# Reading the interface between a minibinder and CBR-GLRX-22

The starting design is a helical minibinder of 71 residues that meets its target, the Caenorhabditis protein CBR-GLRX-22, mainly through the loop between helices 3 and 4 and the beginning of helix 4. Every structure and outcome here comes from computation, not from laboratory measurement.

Target: MGGASSTPPKPTLSEHSKKIAEEVKEHAVVLYTKDGCGYCVKAKNELYEDGIHYTEKNLNTVAKVFPDPQEYIKGLMDLTRQRTVPQIFICGKFVGGYTELNALRPNLAKILETCSVDHGETLRREFTSKI

Starting binder: GLLEEILEKSRTEDAKEFKAYIRDVIKNQGIQFSGDEKKFFSKFFAEMLEDGGMEEEDFNRAYDILARHLQ

Backbone model:
């Protein structure tokens, strides 16, 4: 196994980070949430009102599936470099939290149309180059 | 400015480093929290280190409180 780069350090992505990066490409809109999260509810309500399908990944539920729930959560946060919930991916690209989703709201349907044409190949290349 | 730095570090630092940074800001700026603000920040720092990360809404509230004191 080759070692990590010896140039200026960047966050090392775990196996959880890599798996998450692949999973978010499988759905047009993915939300990472937790129980009792008000802005998570706001994000879901806006998507529902606009008729946009989304996939929710509740971190409290995900913890029950993994023997290492803290490492899974760290993997997500290292990937996105954001520590708040919700965390929202559109077309496999991290866009931020509720604030950023709300800002995109007027254009989201159009963005999703463009994403469907290029979804897998474009997002994979862009994502890899950012790592 | 300092508020911009707070936002930047909230995105880039891990939880322990960000908590330490915010505690240093509070100390160095001489911020005096009300009782309610002390209670909120105690919970906010604890939440920051728990499973599932911190809530965006709670971060926004923490930011707003700091901004009011720094004005």
């Amino acid at each position: 196994m080759g070692g990590a780069s010896s140039t200026p350090p960047k966050p090392t992505l775990s196996e959880h980070s890599k798996k998450i990066a692949e999973e978010v490409k499988e759905h047009a809109v993915v939300l990472y949430t937790k129980d009792g999260c008000g802005y998570c509810v706001k994000a879901k309500n806006e998507l529902y009102e606009d008729g946009i399908h989304y996939t929710e990944k509740n971190l409290n539920t995900v913890a029950k599936v993994f023997p290492d729930p803290q490492e899974y959560i760290k993997g997500l946060m290292d990937l996105t470099r954001q520590r708040t919930v919700p965390q929202i991916f559109i077309c496999g690209k991290f866009v931020g939290g509720y604030t950023e989703l709300n800002a995109l709201r007027p254009n989201l349907a159009k963005i999703l149309e463009t994403c469907s044409v290029d979804h897998g190949e474009t997002l994979r290349r862009e994502f890899t180059s950012k790592i | 400015g300092l508020l911009e730095e707070i936002l930047e570090k909230s995105r880039t630092e891990d939880a322990k480093e960000f908590k330490a940074y915010i505690r240093d800001v509070i100390k160095n700026q001489g911020i005096q929290f009300s009782g309610d603000e002390k209670k909120f920040f105690s919970k906010f720092f604890a939440e920051m280190l728990e499973d599932g990360g911190m809530e965006e809404e709670d971060f926004n509230r923490a930011y707003d409180i700091l901004a009011r004191h720094l004005q």

Binder Met54 and Glu56 make backbone-to-backbone hydrogen bonds with target Val85, as Met54 also does with target Arg83. Glu56 reaches on to target Tyr98 and Thr99, while binder Glu57 rests against target Tyr39. Binder Glu47 forms a salt bridge with target Lys34.

All mutations are in the binder. Each mutant is made from, and compared with, the running best, initially the starting design.

## The central loop and the start of helix 4

Can the p.Glu55Tyr mutant out-bind the running best in prediction?

Result: Yes, it can, and it becomes the running best. Loop residue Glu55 lies against target Lys34 and Cys37. Tyrosine covers target Gly36 and Cys37 and hydrogen-bonds to the Asp35 backbone, suggesting that a ring with a polar tip suits this patch. Elsewhere, binder Glu57 gains a hydrogen bond to the backbone of target Gly38, and binder Asp51 loses hold of target Gln70.

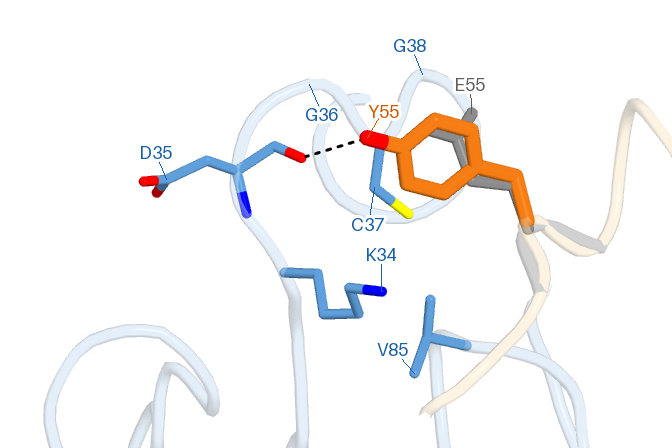
Mutation p.Glu55Tyr, with the old side chain gray, the new one orange, and target residues including Asp35, Gly36 and Cys37 blue. Throughout, dashed lines are the polar contacts of just the one model drawn; only those that persist from model to model count as bonds in the text.

If you try p.Gly53Leu, what outcome for binding would you anticipate?

Result: A large predicted decline. Gly53, in the same loop, hydrogen-bonds through its backbone to target Lys34. The mutant cannot be placed reliably on the target, so no new contacts explain the loss.

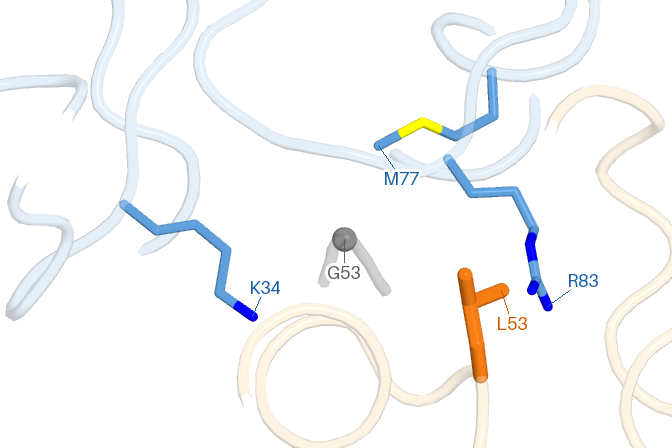
Mutation p.Gly53Leu overlaid on the earlier pose, with target Lys34, Met77 and Arg83.

How would you characterise the binding outcome of p.Glu57Pro?

Result: Severely impaired predicted binding. Glu57, early in helix 4, contacts target Gly38 and Tyr39 and hydrogen-bonds to the Gly38 backbone. Proline lacks a polar side chain and restricts the backbone, either of which might explain why no dependable complex emerges.

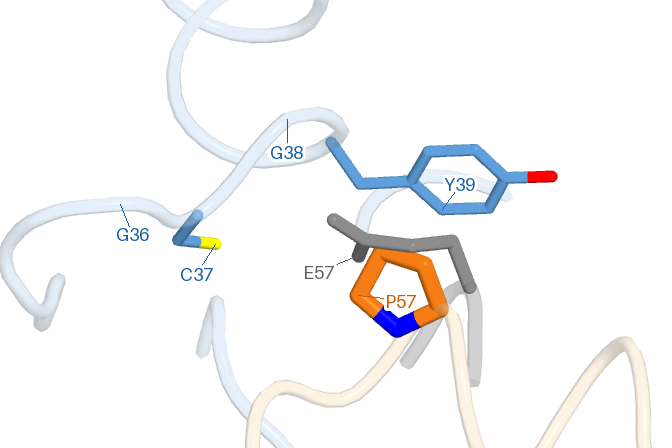
Mutation p.Glu57Pro overlaid on the earlier pose, with target Gly38 and Tyr39.

Is predicted binding preserved, improved, or reduced following p.Tyr55Ser?

Result: Greatly reduced, with the binder's placement uncertain. Serine keeps a hydroxyl but is probably too short to cover target Gly36 and Cys37 and reach Asp35 as tyrosine does.

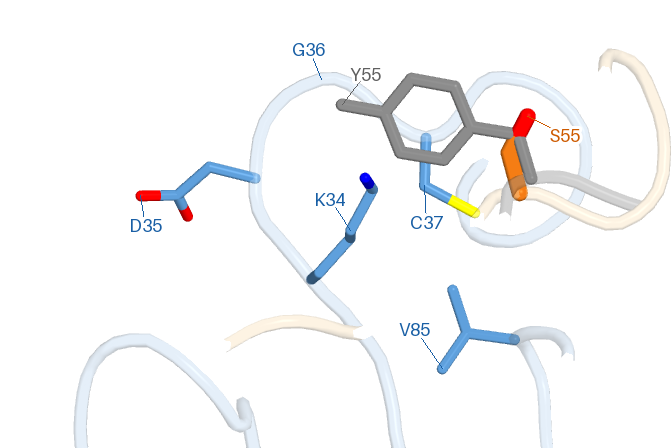
Mutation p.Tyr55Ser beside target Asp35, Gly36 and Cys37.

## The loop and its surrounding helices

Can a mutant combining p.Glu13Ala and p.Lys38Glu out-bind the running best?

Result: No, it roughly ties in predicted binding and is not kept. Binder Glu13, in another loop, makes a backbone hydrogen bond to target Arg83, which alanine here only grazes. Binder position 38, in helix 3, has no lasting target contact with either charge.

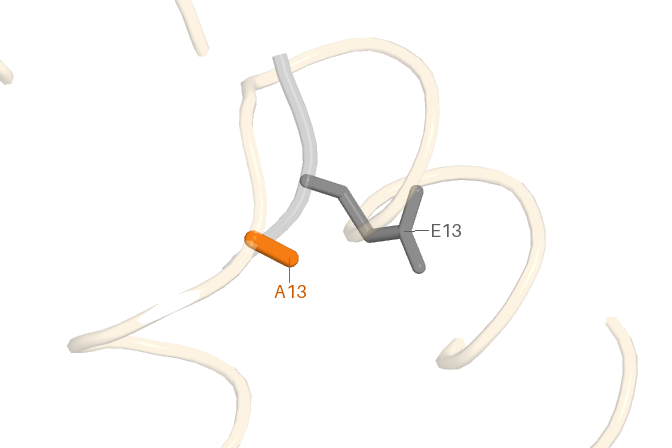
Mutation p.Glu13Ala, with no target residue near enough to draw.

What would you anticipate from p.Tyr55Gln together with p.Phe59Asn?

Result: A steep decline in predicted binding, with no trustworthy pose. The binder loses both the ring lying on target Gly36 and Cys37 and a helix 4 ring that brushes target Thr84. Either loss could matter, and this mutant cannot separate them.

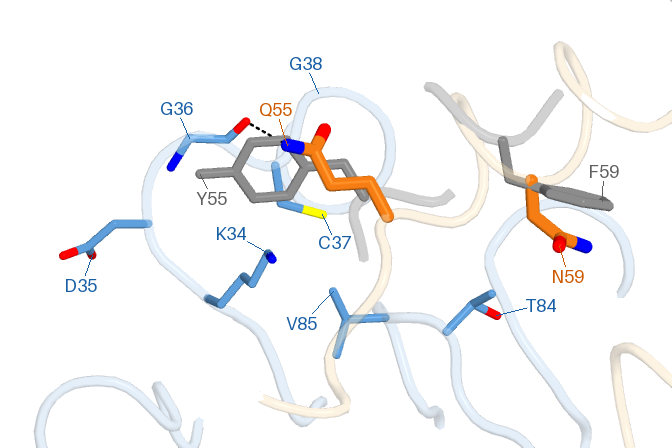
Mutations p.Tyr55Gln and p.Phe59Asn, with target Gly36, Cys37 and Thr84.

How would you characterise binding after p.Tyr55His?

Result: Impaired, according to the prediction. Histidine still lies on target Gly36 and Cys37, but hydrogen-bonds to the backbone of Gly36 instead of Asp35. Binder Met54 also gains contact with target Arg83. The smaller ring seems to be only a partial substitute for tyrosine.

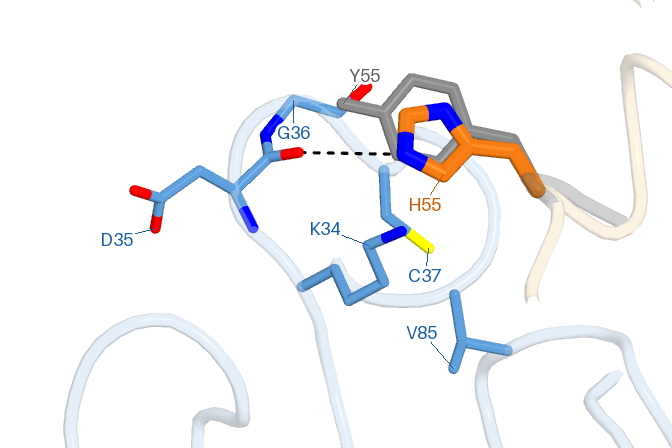
Mutation p.Tyr55His beside target Asp35, Gly36 and Cys37.

Is predicted binding preserved, improved, or reduced following p.Leu49Gly with p.Tyr55Trp?

Result: Sharply reduced, and the complex is poorly defined. Tryptophan may fit badly where tyrosine meets target Asp35, Gly36 and Cys37. Binder Leu49 makes no consistent target contact, but glycine could loosen helix 3. Neither mutation can be singled out.

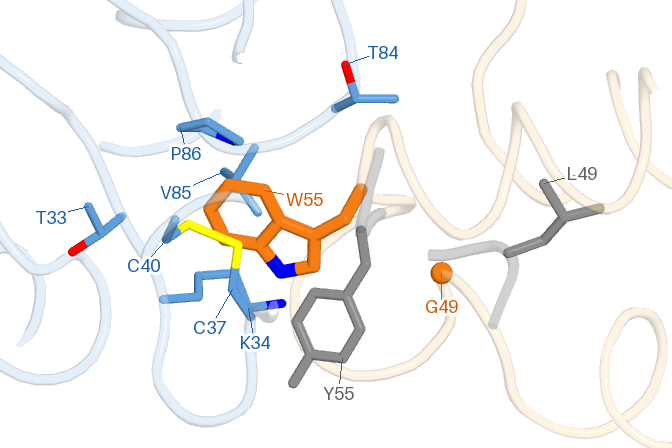
Mutations p.Leu49Gly and p.Tyr55Trp overlaid on the earlier pose, with target Lys34, Cys37 and Val85.

Can the p.Glu56Ala mutant out-bind the running best?

Result: No, its predicted binding falls far short. Glu56, in helix 4, nestles against target Tyr39, Gly97 and Tyr98, hydrogen-bonding to the backbones of Tyr98 and Thr99 and to the Thr99 side chain. With alanine, no reliable pose remains. The carboxylate probably acts as an anchor, despite the like charge of target Glu100 nearby.

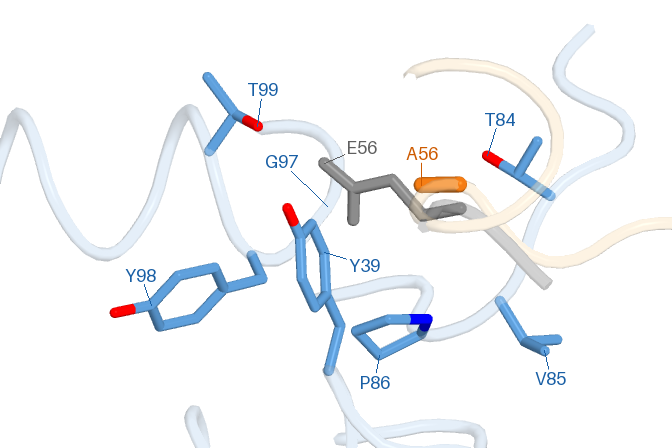
Mutation p.Glu56Ala overlaid on the earlier pose, with target Tyr39, Tyr98 and Thr99.

If you try p.Phe18Trp with p.Glu57Ile, what would you anticipate?

Result: A large decline in predicted binding, leaving the placement unclear. Phe18, in helix 2, only skims target Arg83, while binder Glu57 meets target Gly38 and Tyr39. Isoleucine cannot make glutamate's hydrogen bond, and tryptophan may crowd the fold, so either could contribute.

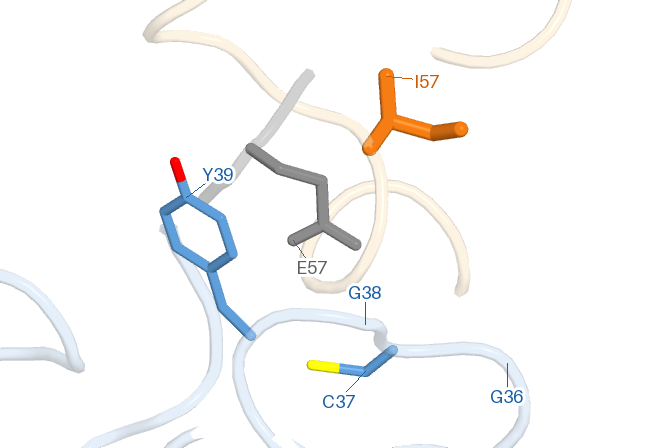
Mutation p.Glu57Ile overlaid on the earlier pose, with target Gly38 and Tyr39.

How would you characterise the binding outcome of p.Leu49Asp?

Result: Heavily impaired predicted binding, without a convincing complex. Leu49 has no persistent contact with the target, so the interface offers no explanation. A charge here may disturb the way helix 3 supports the loop.

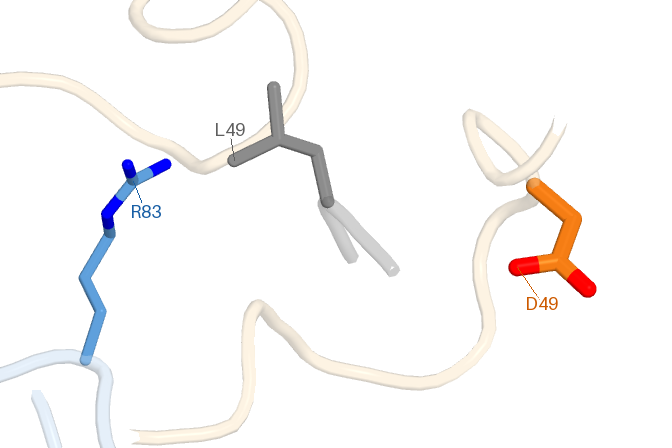
Mutation p.Leu49Asp overlaid on the earlier pose, with target Arg83.

Is predicted binding preserved, improved, or reduced following p.Arg11Gln?

Result: Greatly reduced. Arg11, in helix 1, makes only glancing contact with target Arg81 and Arg83, yet the glutamine mutant has no dependable placement. Such light contacts do not account for so large a loss.

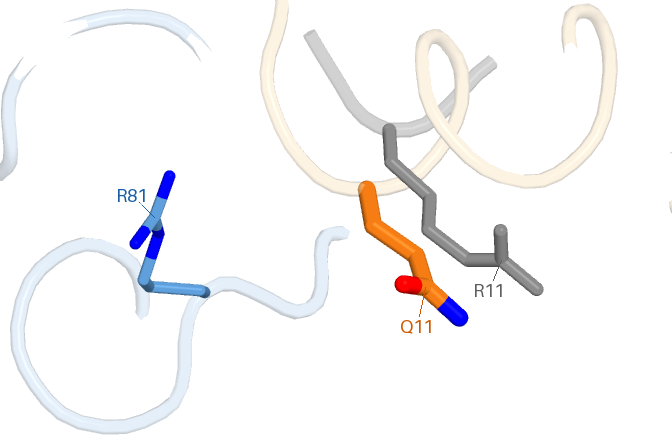
Mutation p.Arg11Gln beside target Arg81.

## The two loops and helix 3

Can a mutant combining p.Glu13Ala and p.Gly53Leu out-bind the running best?

Result: Yes, it is predicted to, and both mutations join Tyr55 in the running best. Binder position 13 keeps its backbone hydrogen bond to target Arg83. Position 53 trades a backbone hydrogen bond with target Lys34 for contact with target Ile73, Met77 and Val85, a hydrophobic patch well suited to leucine.

Yet p.Gly53Leu alone fares far worse, and p.Glu13Ala merely ties when paired with p.Lys38Glu. The benefit appears to depend on the combination, for reasons the contacts do not reveal.

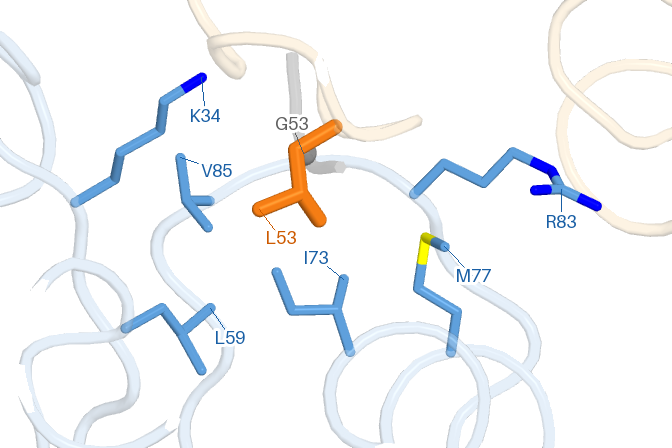
Mutation p.Gly53Leu beside target Ile73, Met77 and Val85.

What would you anticipate from p.Ala13Phe together with p.Leu53Arg?

Result: A steep decline in predicted binding, with no settled pose. Arginine would bring a charge to the patch where leucine meets target Ile73, Met77 and Val85. Phenylalanine adds bulk where alanine's backbone bonds to target Arg83. Either or both may be responsible.

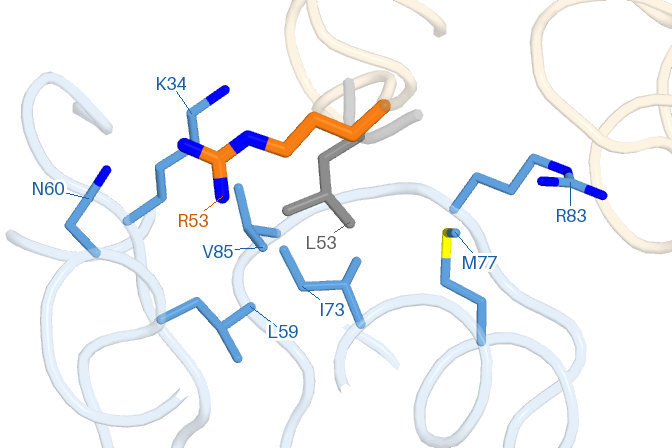
Mutation p.Leu53Arg overlaid on the earlier pose, with target Ile73, Met77 and Val85.

How would you characterise binding after p.Phe44Trp?

Result: Severely impaired in the prediction. Phe44, in helix 3, does not regularly touch the target, and the mutant's position is uncertain, so contacts cannot explain this. The larger ring might upset the binder's own packing.

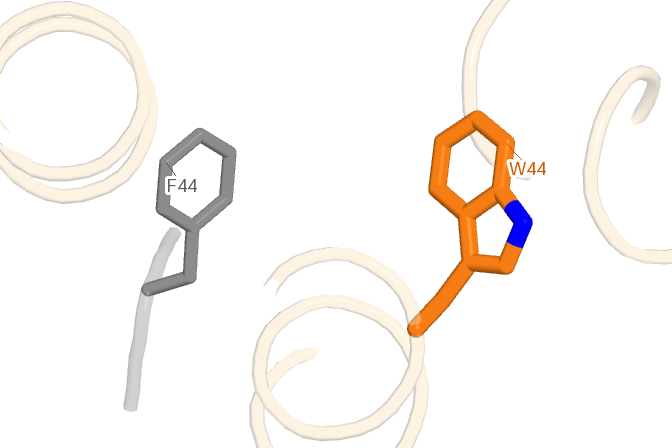
Mutation p.Phe44Trp overlaid on the earlier pose, with no target residue near enough to draw.

Is predicted binding preserved, improved, or reduced following p.Asp51Ser?

Result: Reduced. In the running best, loop residue Asp51 forms a salt bridge with target Lys34. Neutral serine only brushes target Lys34, Gln70 and Ile73, making the lost charge pair the likely cause.

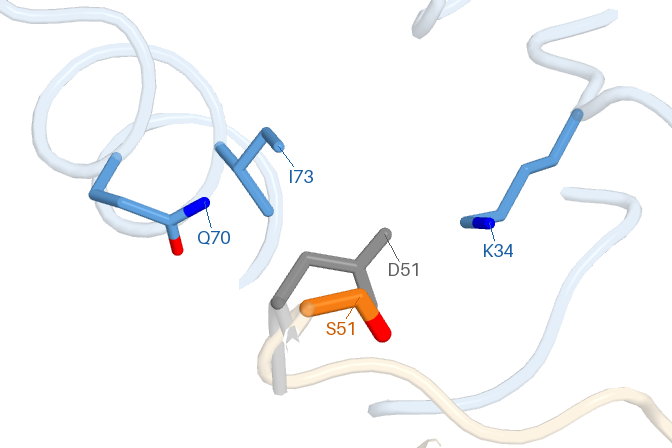
Mutation p.Asp51Ser beside target Lys34, Gln70 and Ile73.

## Helix 4 and the adjoining loop

Can the p.Asn60Leu mutant out-bind the running best in prediction?

Result: Yes, it can, and the mutation is carried forward. Both side chains at this helix 4 position only graze target Tyr39 and Thr99. Binder Gly52 gains a backbone hydrogen bond to target Arg83, while binder Glu57 loses its hydrogen bonds to the backbones of target Gly38 and Tyr39. These exchanges do not clearly explain the gain, though leucine's stronger preference for helices may help.

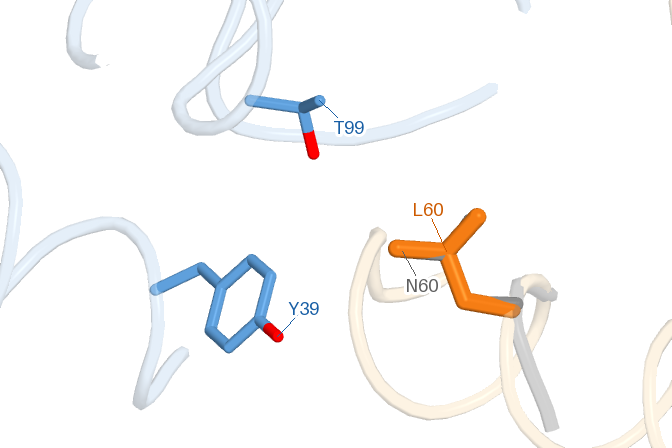
Mutation p.Asn60Leu beside target Tyr39 and Thr99.

If you try p.Leu53Glu with p.Met54Phe, what would you anticipate?

Result: A large decline in predicted binding. Glutamate forms a salt bridge with target Lys34 and still touches Met77, but gives up leucine's contacts with target Ile73 and Val85. Phenylalanine retains methionine's backbone bonds to target Arg83 and Val85 and its packing against Arg83 and Thr84. Lost hydrophobic contact is a plausible cause, although neither mutation is tested alone.

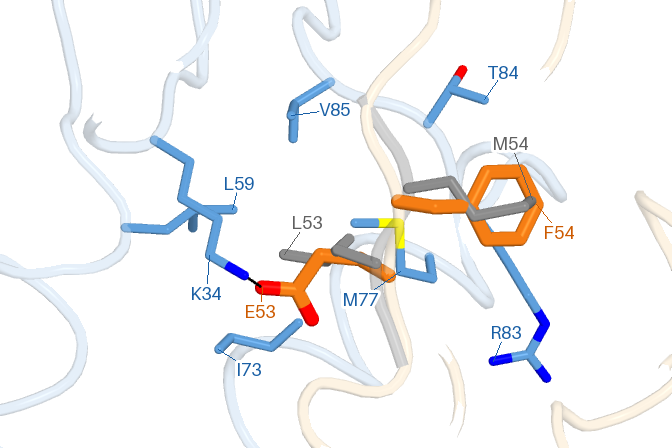
Mutations p.Leu53Glu and p.Met54Phe, with target Lys34, Met77, Arg83 and Val85.

How would you characterise the binding outcome of p.Glu56Leu?

Result: Greatly impaired predicted binding. The binder adopts a different pose, abandoning glutamate's hydrogen bonds to target Tyr98 and Thr99. Leucine instead lies against target Ile90, Lys93, Val95 and Ile111 and pairs its backbone with that of target Phe94. As with alanine, removing the carboxylate seems to release the original anchor.

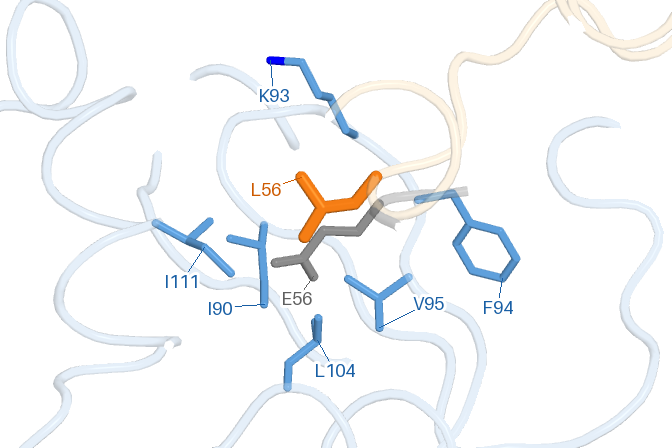
Mutation p.Glu56Leu, with the old binder overlaid on the new pose near target Ile90, Phe94 and Val95.

## The whole interface

The overall best design carries p.Glu13Ala, p.Gly53Leu, p.Glu55Tyr and p.Asn60Leu. It is predicted to bind far better than the start, and its interface is modelled with confidence.

Final binder: GLLEEILEKSRTADAKEFKAYIRDVIKNQGIQFSGDEKKFFSKFFAEMLEDGLMYEEDFLRAYDILARHLQ

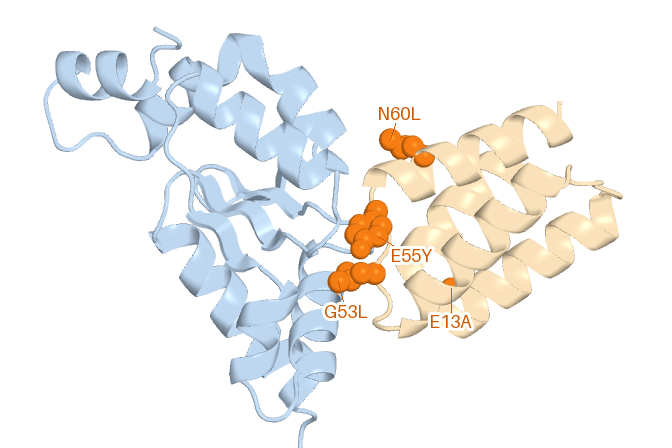
The final complex, with the target pale blue, the binder pale orange, and side chains that differ from the start as orange spheres.

The predictions favor an interface carried by binder positions 51 to 57. At its centre, the backbone at position 54 pairs with target Arg83 and Val85, and glutamate at 56 hydrogen-bonds to target Tyr98 and Thr99. Around these, they favor an acidic side chain at 51 for target Lys34, and tyrosine at 55 for the target's Asp35 to Cys37 stretch. Hydrophobic leucine at 53 suits target Ile73, Met77 and Val85, but succeeds here only alongside alanine at binder position 13. In helix 4, glutamate at 57 stays against target Tyr39, and leucine is preferred to asparagine at 60.

The predictions argue against removing the acids at binder positions 51 and 56, shrinking Tyr55, or putting proline at 57. Charge at 53 also looks unfavorable, though that evidence comes only from double mutants. They also favor leaving binder Arg11, Phe44 and Leu49 in place: these residues touch the target little or not at all, yet the single mutation tried at each sharply lowers predicted binding.